Mutations in an antibody Fv directed at a YozE family protein

The site on this YozE family protein from Bacillota poses a problem of mixed chemistry. An acidic loop lies beside a helical surface that carries hydrophobic side chains, an aspartate and an arginine, so a binder must cover nonpolar surface while accommodating charges of both signs. All structures and changes in binding reported here are predicted, not measured.

Target sequence: MSNINFKTWLIEASKDNDKFIKLLKLMETDSNFPEDDGKDSILIYLRVKNAGPEIMAAFEEAWEEYTKSK

Starting Fv: VH: QVQLKESGPGLVAPSQSLSITCTVSGFSLTSKVLNWVRQPPEKGLEWLGMIPNPRLKFYNSALKSRLSITKDNSKSQVFLKMNSLQTDDTARYYCAMNFDDSAIGYWGQGTLVTVSA VL: NIMMTQSPSSLAVSAGEKVTMSCKSSQSLLTKGDLKNLLAWYQQKPGQSPKLLIYWASTRESGVPDRFTGSGSGTDFTLTINSVQTEDLAVYYCHQTLVVRTFGGGTKLEIK

Computed backbone of the complex, before any changes:
């Protein structure tokens, strides 16, 4: 429970709601999505992918919830 | 305290390879973005590359064919390798950590590498 | 690669004067997703490593005096020092941090 990385946490958090679904789909369909626990690493990835406002907002919200759950 | 320390060979002959180690202390290297930057004597800063994670590496396009950056989180070390050195590769080589997702906020002292016959 | 052009290459002023220096990029540095200008300014004093002054074009790093002001958006950016002090002798670099990162050539500030 306490050692869940962001990717695993996002999968669990998305089981009961769809607010992160576009972010989750990006993460699941791109093998190059960062697998470490680094906010900055994921943000760099999203900017390289030219992520739009909806995905960027979802990431910021998801990351805030993730850090609170630890 | 956060510290970054470069360790390199000092003097390298032309056509040889350069290997520099950046050792990090005072924080966990995991989830941190490190950059390599060099500065020839009396000249400007030149970004060489960064490694946000093992699957996402970025290099200066003019130097990409000669560069390799790797990271060992368990040893708190980041490595720069550069092949086929010439005299114009003489520079102070810095490792530097991102402040956030974009800006570099923490710099090492740099290590001088001189390429001379 | 994004080309970064700084001007002037050098200038000399008296203490107390206002200094303005320019940084221009060949492409917009404004992000699509979160509308941030990924442009940073660095100060490098003689014999020292660079020091972060400003990120996101206009946000001062903690501990940076308020006489340093960053402005601009898109492709045109400016660093202003409202009342130059003798310790501001340095080379100032802009740095785009969008994708493949590049520094400008630098602006050398001398104090008369």
């Amino acid at each position: 429970m306490s050692n869940i990385n962001f990717k695993t946490w996002l999968i669990e958090a998305s089981k009961d709601n769809d607010k992160f679904i576009k972010l989750l789909k990006l993460m699941e369909t791109d093998s190059n999505f960062p697998e470490d626990d680094g906010k900055d690493s994921i943000l760099i990835y999203l900017r390289v992918k030219n992520a739009g406002p909806e995905i960027m907002a979802a990431f910021e919200e998801a990351w805030e919830e993730y850090t609170k759950s630890k | 305290q956060v510290q970054l320390k470069e360790s390199g060979p000092g003097l390298v002959a032309p056509s040889q390879s350069l290997s520099i180690t950046c050792t990090v202390s005072g924080f966990s290297l995991t989830s941190k973005v490190l950059n390599w930057v060099r500065q020839p004597p009396e000249k400007g800063l030149e970004w060489l590359g960064m490694i946000p994670n093992p699957r996402l590496k970025f290099y200066n396009s003019a130097l990409k064919s000669r560069l390799s950056i790797t990271k060992d989180n368990s040893k708190s070390q980041v490595f720069l390798k550069m092949n086929s050195l010439q005299t114009d590769d003489t520079a102070r080589y810095y490792c530097a950590m991102n402040f956030d997702d974009s800006a570099i906020g923490y710099w090492g002292q740099g290590t001088l590498v001189t390429v001379s016959a | 690669n994004i080309m970064m052009t700084q001007s002037p290459s050098s200038l000399a002023v008296s203490a107390g004067e206002k200094v303005t220096m320019s940084c221009k990029s060949s492409q917009s540095l404004l992000t699509k997703g979160d509308l941030k200008n990924l442009l940073a300014w660095y100060q490098q004093k003689p014999g020292q490593s660079p020091k972060l002054l400003i990120y996101w074009a206009s946000t001062r790093e903690s501990g940076v005096p308020d006489r340093f002001t960053g402005s601009g958006s898109g492709t045109d950016f400016t660093l202003t020092i409202n009342s130059v002090q003798t310790e501001d002798l340095a080379v100032y670099y802009c740095h785009q941090t969008l994708v493949v990162r590049t520094f400008g050539g630098g602006t050398k500030l001398e104090i008369k």

Residues are numbered sequentially along each chain, not by an antibody scheme. At the start, heavy-chain Val33, Met50, Pro52 and Phe58 surround target Ile44, and heavy-chain Leu56 rests on target Tyr45. Heavy-chain Asp101 and light-chain Asp34 form salt bridges with target Arg47. Each round is built on and compared with the best design so far, called the reference.

Round 1. If the light chain takes on Lys32 to Tyr, engagement with the target is predicted to be impaired. This CDR-L1 lysine only grazes target Asn50, Ala51 and Pro53, and the variant cannot be placed reliably, so the contacts do not explain the loss. The starting design remains the reference.

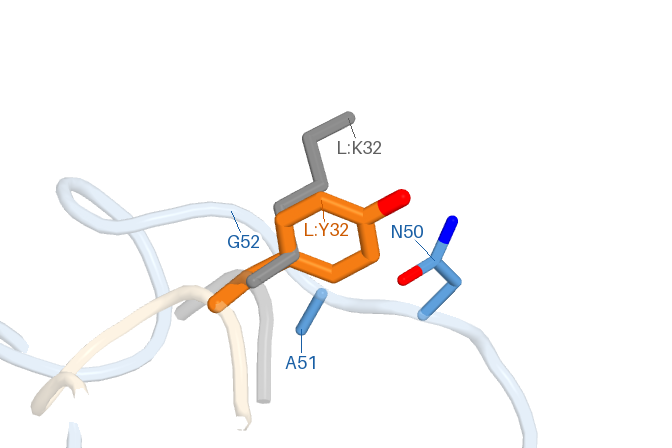
Light-chain Lys32 to Tyr is laid onto the earlier pose, with the old side chain gray, the new one orange, and target Asn50, Ala51 and Gly52 blue. Throughout, dashed lines are the polar contacts of just the one model drawn; some don't hold up in repeat predictions, and the text doesn't count them.

Round 2. Changing heavy-chain Asn53 to Asp and Arg55 to Lys seems to help predicted binding. In CDR-H2, position 53 trades a hydrogen bond to target Ser41 for bonds to the backbone of target Glu35 and Asp36, despite the latter's like charge. Position 55 exchanges a bond to the target Ser31 backbone for a salt bridge with target Glu35, and heavy-chain Lys71 pairs with target Asp36. A closer fit to the acidic loop probably underlies the joint gain, and both mutations are carried forward.

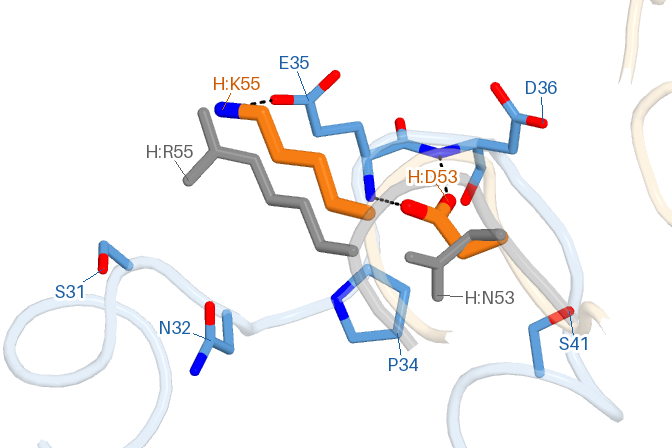
Heavy-chain Asn53 to Asp and Arg55 to Lys are shown with target Ser31, Glu35, Asp36 and Ser41.

Round 3. Once heavy-chain Val33 to Leu and Asp53 to Thr are in the sequence, predicted affinity is much lower. The valine contacts target Ile44 and the aspartate bonds to the acidic loop. Either contact could be disturbed, but no trustworthy complex emerges to show which. Neither mutation is kept.

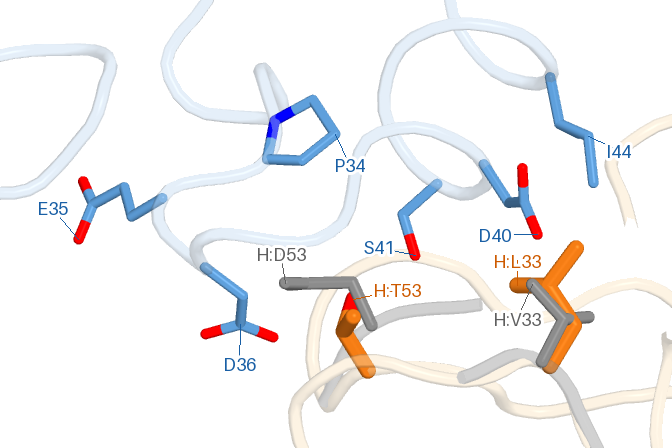
Heavy-chain Val33 to Leu and Asp53 to Thr are shown with target Glu35, Asp36 and Ile44.

Round 4. Grafting heavy-chain Asp53 to Asn and Asn98 to Leu, with light-chain Lys32 to Glu, onto the reference greatly loosens its modelled grip. Of the replaced residues, only the aspartate is closely engaged; heavy-chain Asn98 just brushes target Ile44. The new binding geometry is uncertain, and the set is dropped with no single cause identified.

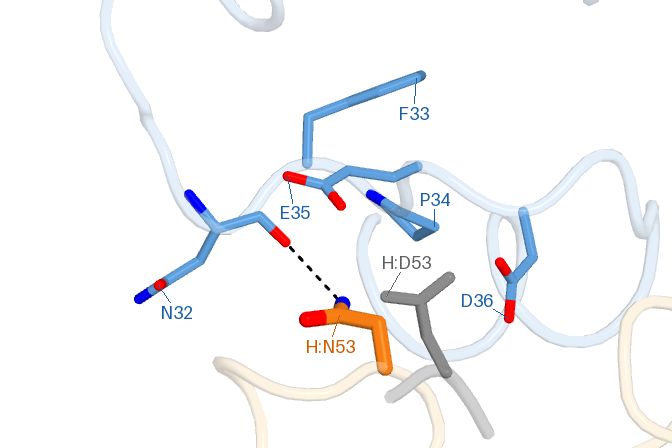
Heavy-chain Asp53 to Asn is shown with target Pro34, Glu35 and Asp36.

Round 5. Predicted affinity after heavy-chain Pro54 to Ala and light-chain Gly33 to Lys is sharply reduced. The proline lies against target Asp36, and the glycine skims target Pro53 and Met56. Both residue types shape loop backbones, which may matter here, though there is no dependable pose to confirm it. The reference stands.

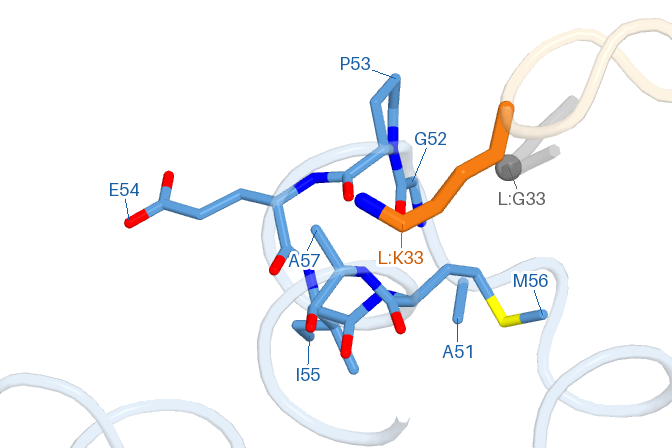
Light-chain Gly33 to Lys is laid onto the earlier pose near target Ala51, Gly52, Pro53 and Met56.

Round 6. With heavy-chain Asp53 to Tyr and Phe58 to Arg, plus light-chain Val99 to Thr, engagement is expected to be severely impaired. In the reference, the phenylalanine covers target Ile44 and Val48, and the valine also meets Val48. Polar replacements may suit this patch poorly, and tyrosine may crowd the acidic loop, but the variant's placement is unresolved. All are discarded.

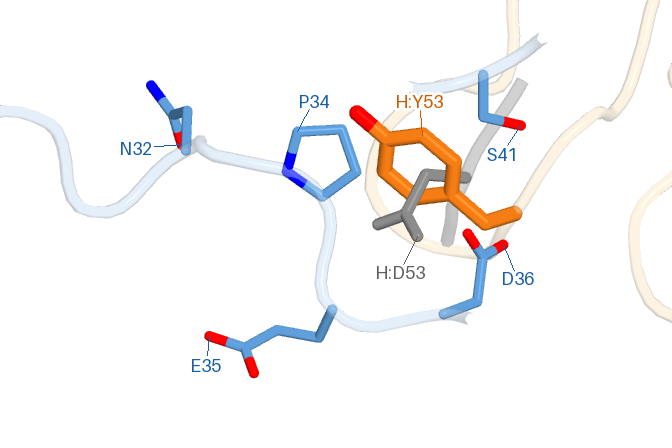
Heavy-chain Asp53 to Tyr is shown with target Pro34, Glu35 and Asp36.

Round 7. Changing heavy-chain Ser31 to Leu and Leu56 to Ser, with light-chain Lys32 to Leu, seems to hurt predicted binding badly. Heavy-chain Leu56 sits on target Tyr45, whereas the other two residues are peripheral. Losing that nonpolar cover is one possible cause, but no convincing pose is found. The reference is retained.

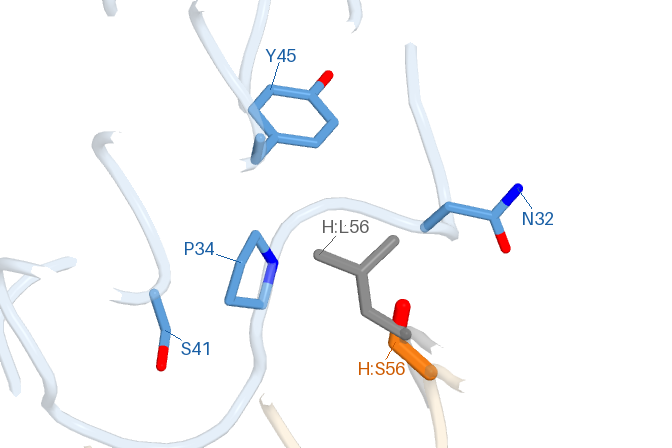
Heavy-chain Leu56 to Ser is laid onto the earlier pose near target Pro34 and Tyr45.

Round 8. Once heavy-chain Asp101 to Pro and light-chain Gly33 to Asp and Leu38 to Phe are present, computed affinity is far lower. Heavy-chain Asp101 bonds through its backbone to target Asp40 and pairs with target Arg47, which light-chain Leu38 also contacts. Proline lacks both the charge and a backbone NH, although its share of the loss is unknown. The variant has no reliable placement and is set aside.

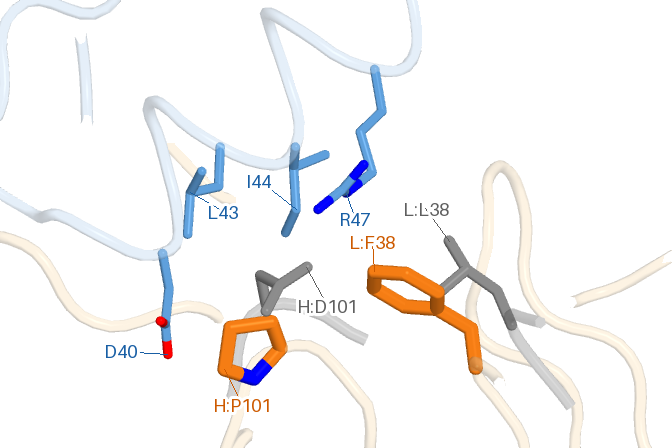
Heavy-chain Asp101 to Pro and light-chain Leu38 to Phe are shown with target Asp40, Leu43 and Arg47.

Round 9. Grafting light-chain Asp34 to Met onto the reference greatly loosens its predicted grip. The aspartate forms a salt bridge with target Arg47 and touches target Met56. No clear pose results, but removing this charge may leave target Arg47 poorly compensated beside light-chain Lys36. The aspartate stays.

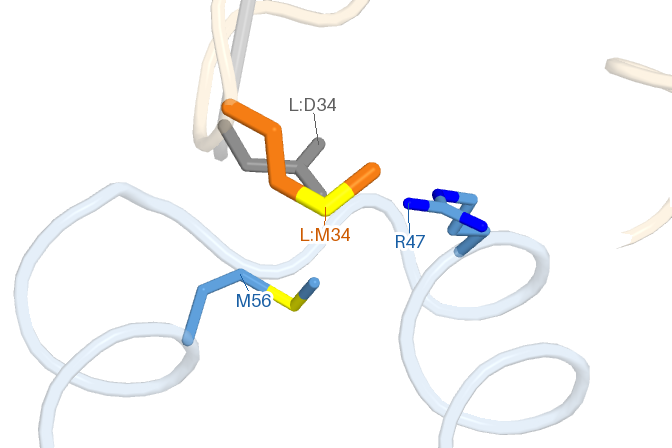
Light-chain Asp34 to Met is laid onto the earlier pose near target Arg47 and Met56.

Round 10. Predicted affinity after light-chain Thr31 to Phe is improved. Threonine scarcely reaches target Arg47, whereas phenylalanine lies against target Arg47, Asn50 and Met56. The ring probably fills unused space along the nonpolar parts of these side chains. Elsewhere, heavy-chain Lys55 gains contact with target Ser31 and Asn32, while heavy-chain Asn73 loses a hydrogen bond to target Asp36. The mutation joins the reference.

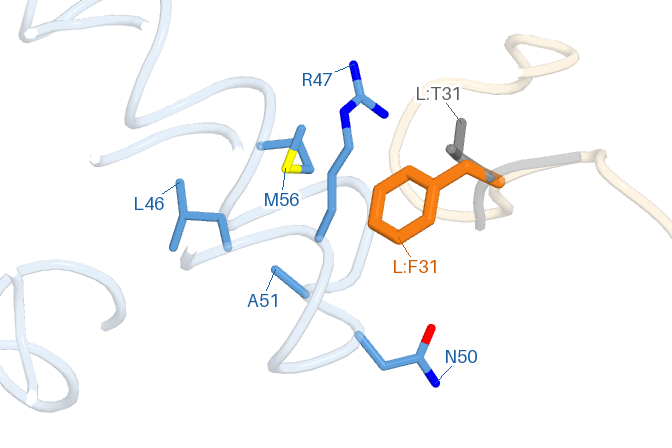
Light-chain Thr31 to Phe is shown with target Arg47, Asn50 and Met56.

Round 11. If the heavy chain takes on Pro52 to Thr and Leu56 to Met, engagement is predicted to be impaired. Threonine still bonds to target Ser41 but lacks the proline's contact with target Ile44. Methionine keeps target Tyr45 and adds target Pro34 and Ile44. These additions may not repay the loss of proline's packing and rigidity, and the pair is dropped.

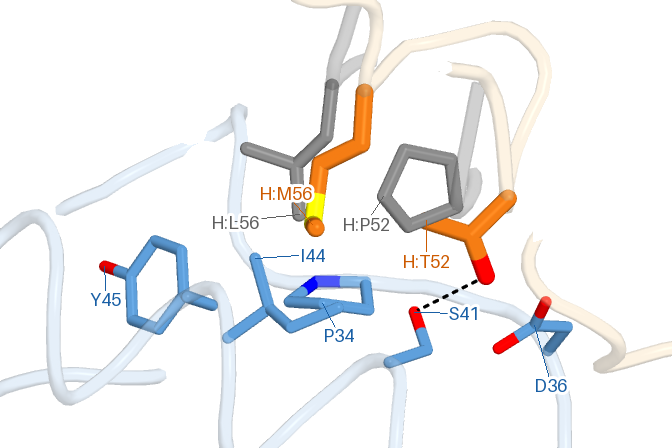
Heavy-chain Pro52 to Thr and Leu56 to Met are shown with target Ser41, Ile44 and Tyr45.

Round 12. The light-chain Lys32 to Glu change seems to hurt predicted binding. Both residues merely graze target Pro53, so local contacts offer no explanation. Farther away, heavy-chain Lys55 and Asp101 lose packing against target Glu35 and Asp40, respectively. Since tyrosine also fares worse, a positive charge here may suit this acidic target. Lysine is kept.

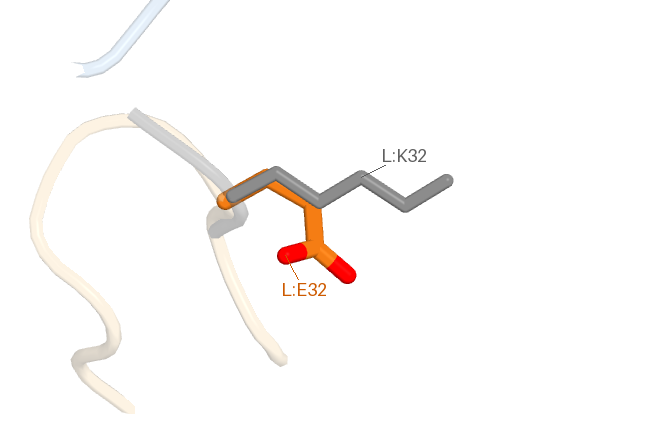
Light-chain Lys32 to Glu is shown with no target residue near enough to draw.

Round 13. Once heavy-chain Thr30 to Val and Asp53 to Glu are in the sequence, predicted affinity is about unchanged. Glutamate preserves the bonds to the target Glu35 and Asp36 backbone, suggesting that either carboxylate can serve. Valine gives up threonine's contact with target Asp36, and heavy-chain Leu56 and Lys71 lose their packing and salt bridge, respectively. The reference stands.

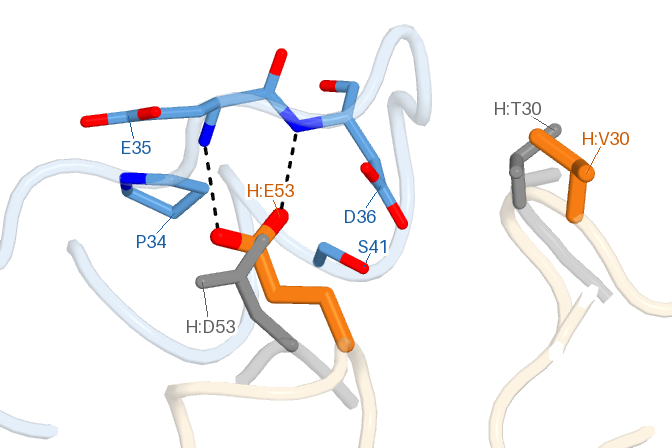
Heavy-chain Thr30 to Val and Asp53 to Glu are shown with target Pro34, Glu35 and Asp36.

Round 14. Grafting heavy-chain Thr30 to Ile, Val33 to Phe and Asp101 to Ser onto the reference improves its predicted grip. Isoleucine reaches target Asp37 as well as Asp36, and phenylalanine takes over the contact with target Ile44. In CDR-H3, serine removes a like charge beside target Asp40 and replaces the salt bridge to target Arg47 with hydrogen bonds. The serine backbone and heavy-chain Asn98 both bond to target Asp40.

Around target Arg47, the light chain loses its Asp34 salt bridge, gains packing from Leu98, and presents Arg101 instead of Lys36 as a nearby positive charge. Relief of repulsion at target Asp40 may contribute, but the mutations are not tested separately. All three are carried forward.

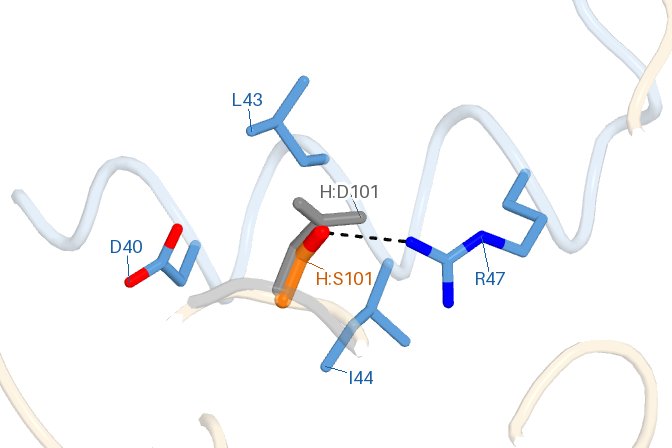
Heavy-chain Asp101 to Ser is shown with target Asp40, Leu43, Ile44 and Arg47.

Round 15. Predicted affinity after heavy-chain Ser101 to Gly is greatly reduced. Serine bonds to target Asp40 and Arg47 and touches target Leu43, while glycine makes no stable contact. The bond from heavy-chain Asn98 and the packing of light-chain Leu98 also disappear. Losing the hydroxyl and adding flexibility probably unsettle the loop, and serine stays.

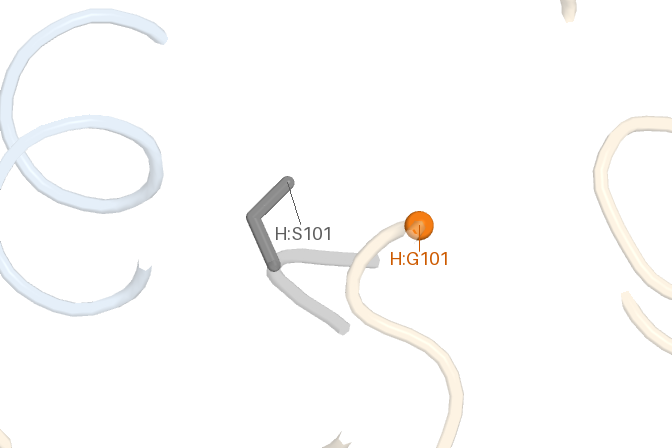
Heavy-chain Ser101 to Gly is shown with the old binder laid onto the new pose and no target residue near enough to draw.

Round 16. If the heavy chain takes on Ile30 to Thr and Leu56 to Met, engagement is predicted to be roughly preserved. Threonine trades contact with target Asp37 for a backbone bond to target Gly38, and methionine touches target Pro34 and Ser41 as well as Tyr45. Heavy-chain Lys71 and Asn73 regain target Asp36, while light-chain Leu98 leaves target Arg47. The isoleucine thus appears dispensable in this combination, but the reference is retained.

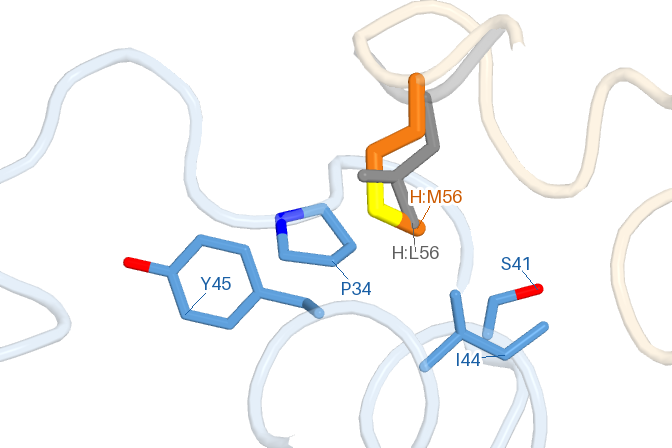
Heavy-chain Leu56 to Met is shown with target Pro34, Ser41 and Tyr45.

The best design is that of round 14, carrying heavy-chain Ile30, Phe33, Asp53, Lys55 and Ser101 with light-chain Phe31. It is predicted to bind far better than the start, with moderate confidence in its modelled interface.

Final Fv: VH: QVQLKESGPGLVAPSQSLSITCTVSGFSLISKFLNWVRQPPEKGLEWLGMIPDPKLKFYNSALKSRLSITKDNSKSQVFLKMNSLQTDDTARYYCAMNFDSSAIGYWGQGTLVTVSA VL: NIMMTQSPSSLAVSAGEKVTMSCKSSQSLLFKGDLKNLLAWYQQKPGQSPKLLIYWASTRESGVPDRFTGSGSGTDFTLTINSVQTEDLAVYYCHQTLVVRTFGGGTKLEIK

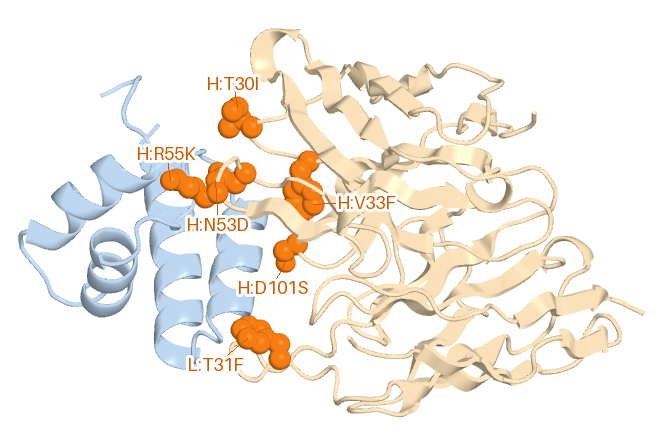
The final complex shows the target in pale blue and the binder in pale orange, with side chains that differ from the start as orange spheres.

Against this target, the predictions favor nonpolar cover for its Ile44, Tyr45 and Val48, supplied by heavy-chain Phe33, Pro52, Phe58 and leucine or methionine at position 56. At the acidic loop they favor a backbone-binding carboxylate at heavy-chain position 53, together with heavy-chain Lys55 opposite target Glu35. Around target Asp40 and Arg47 they favor a small, neutral hydrogen-bonding residue at heavy-chain position 101 and an aromatic ring at light-chain position 31. They disfavor glycine at heavy-chain position 101 and the tested replacements of light-chain Lys32 and Asp34. Less certainly, because the evidence comes from combined mutations, they also disfavor removing the CDR-H2 prolines or placing polar side chains over the hydrophobic patch.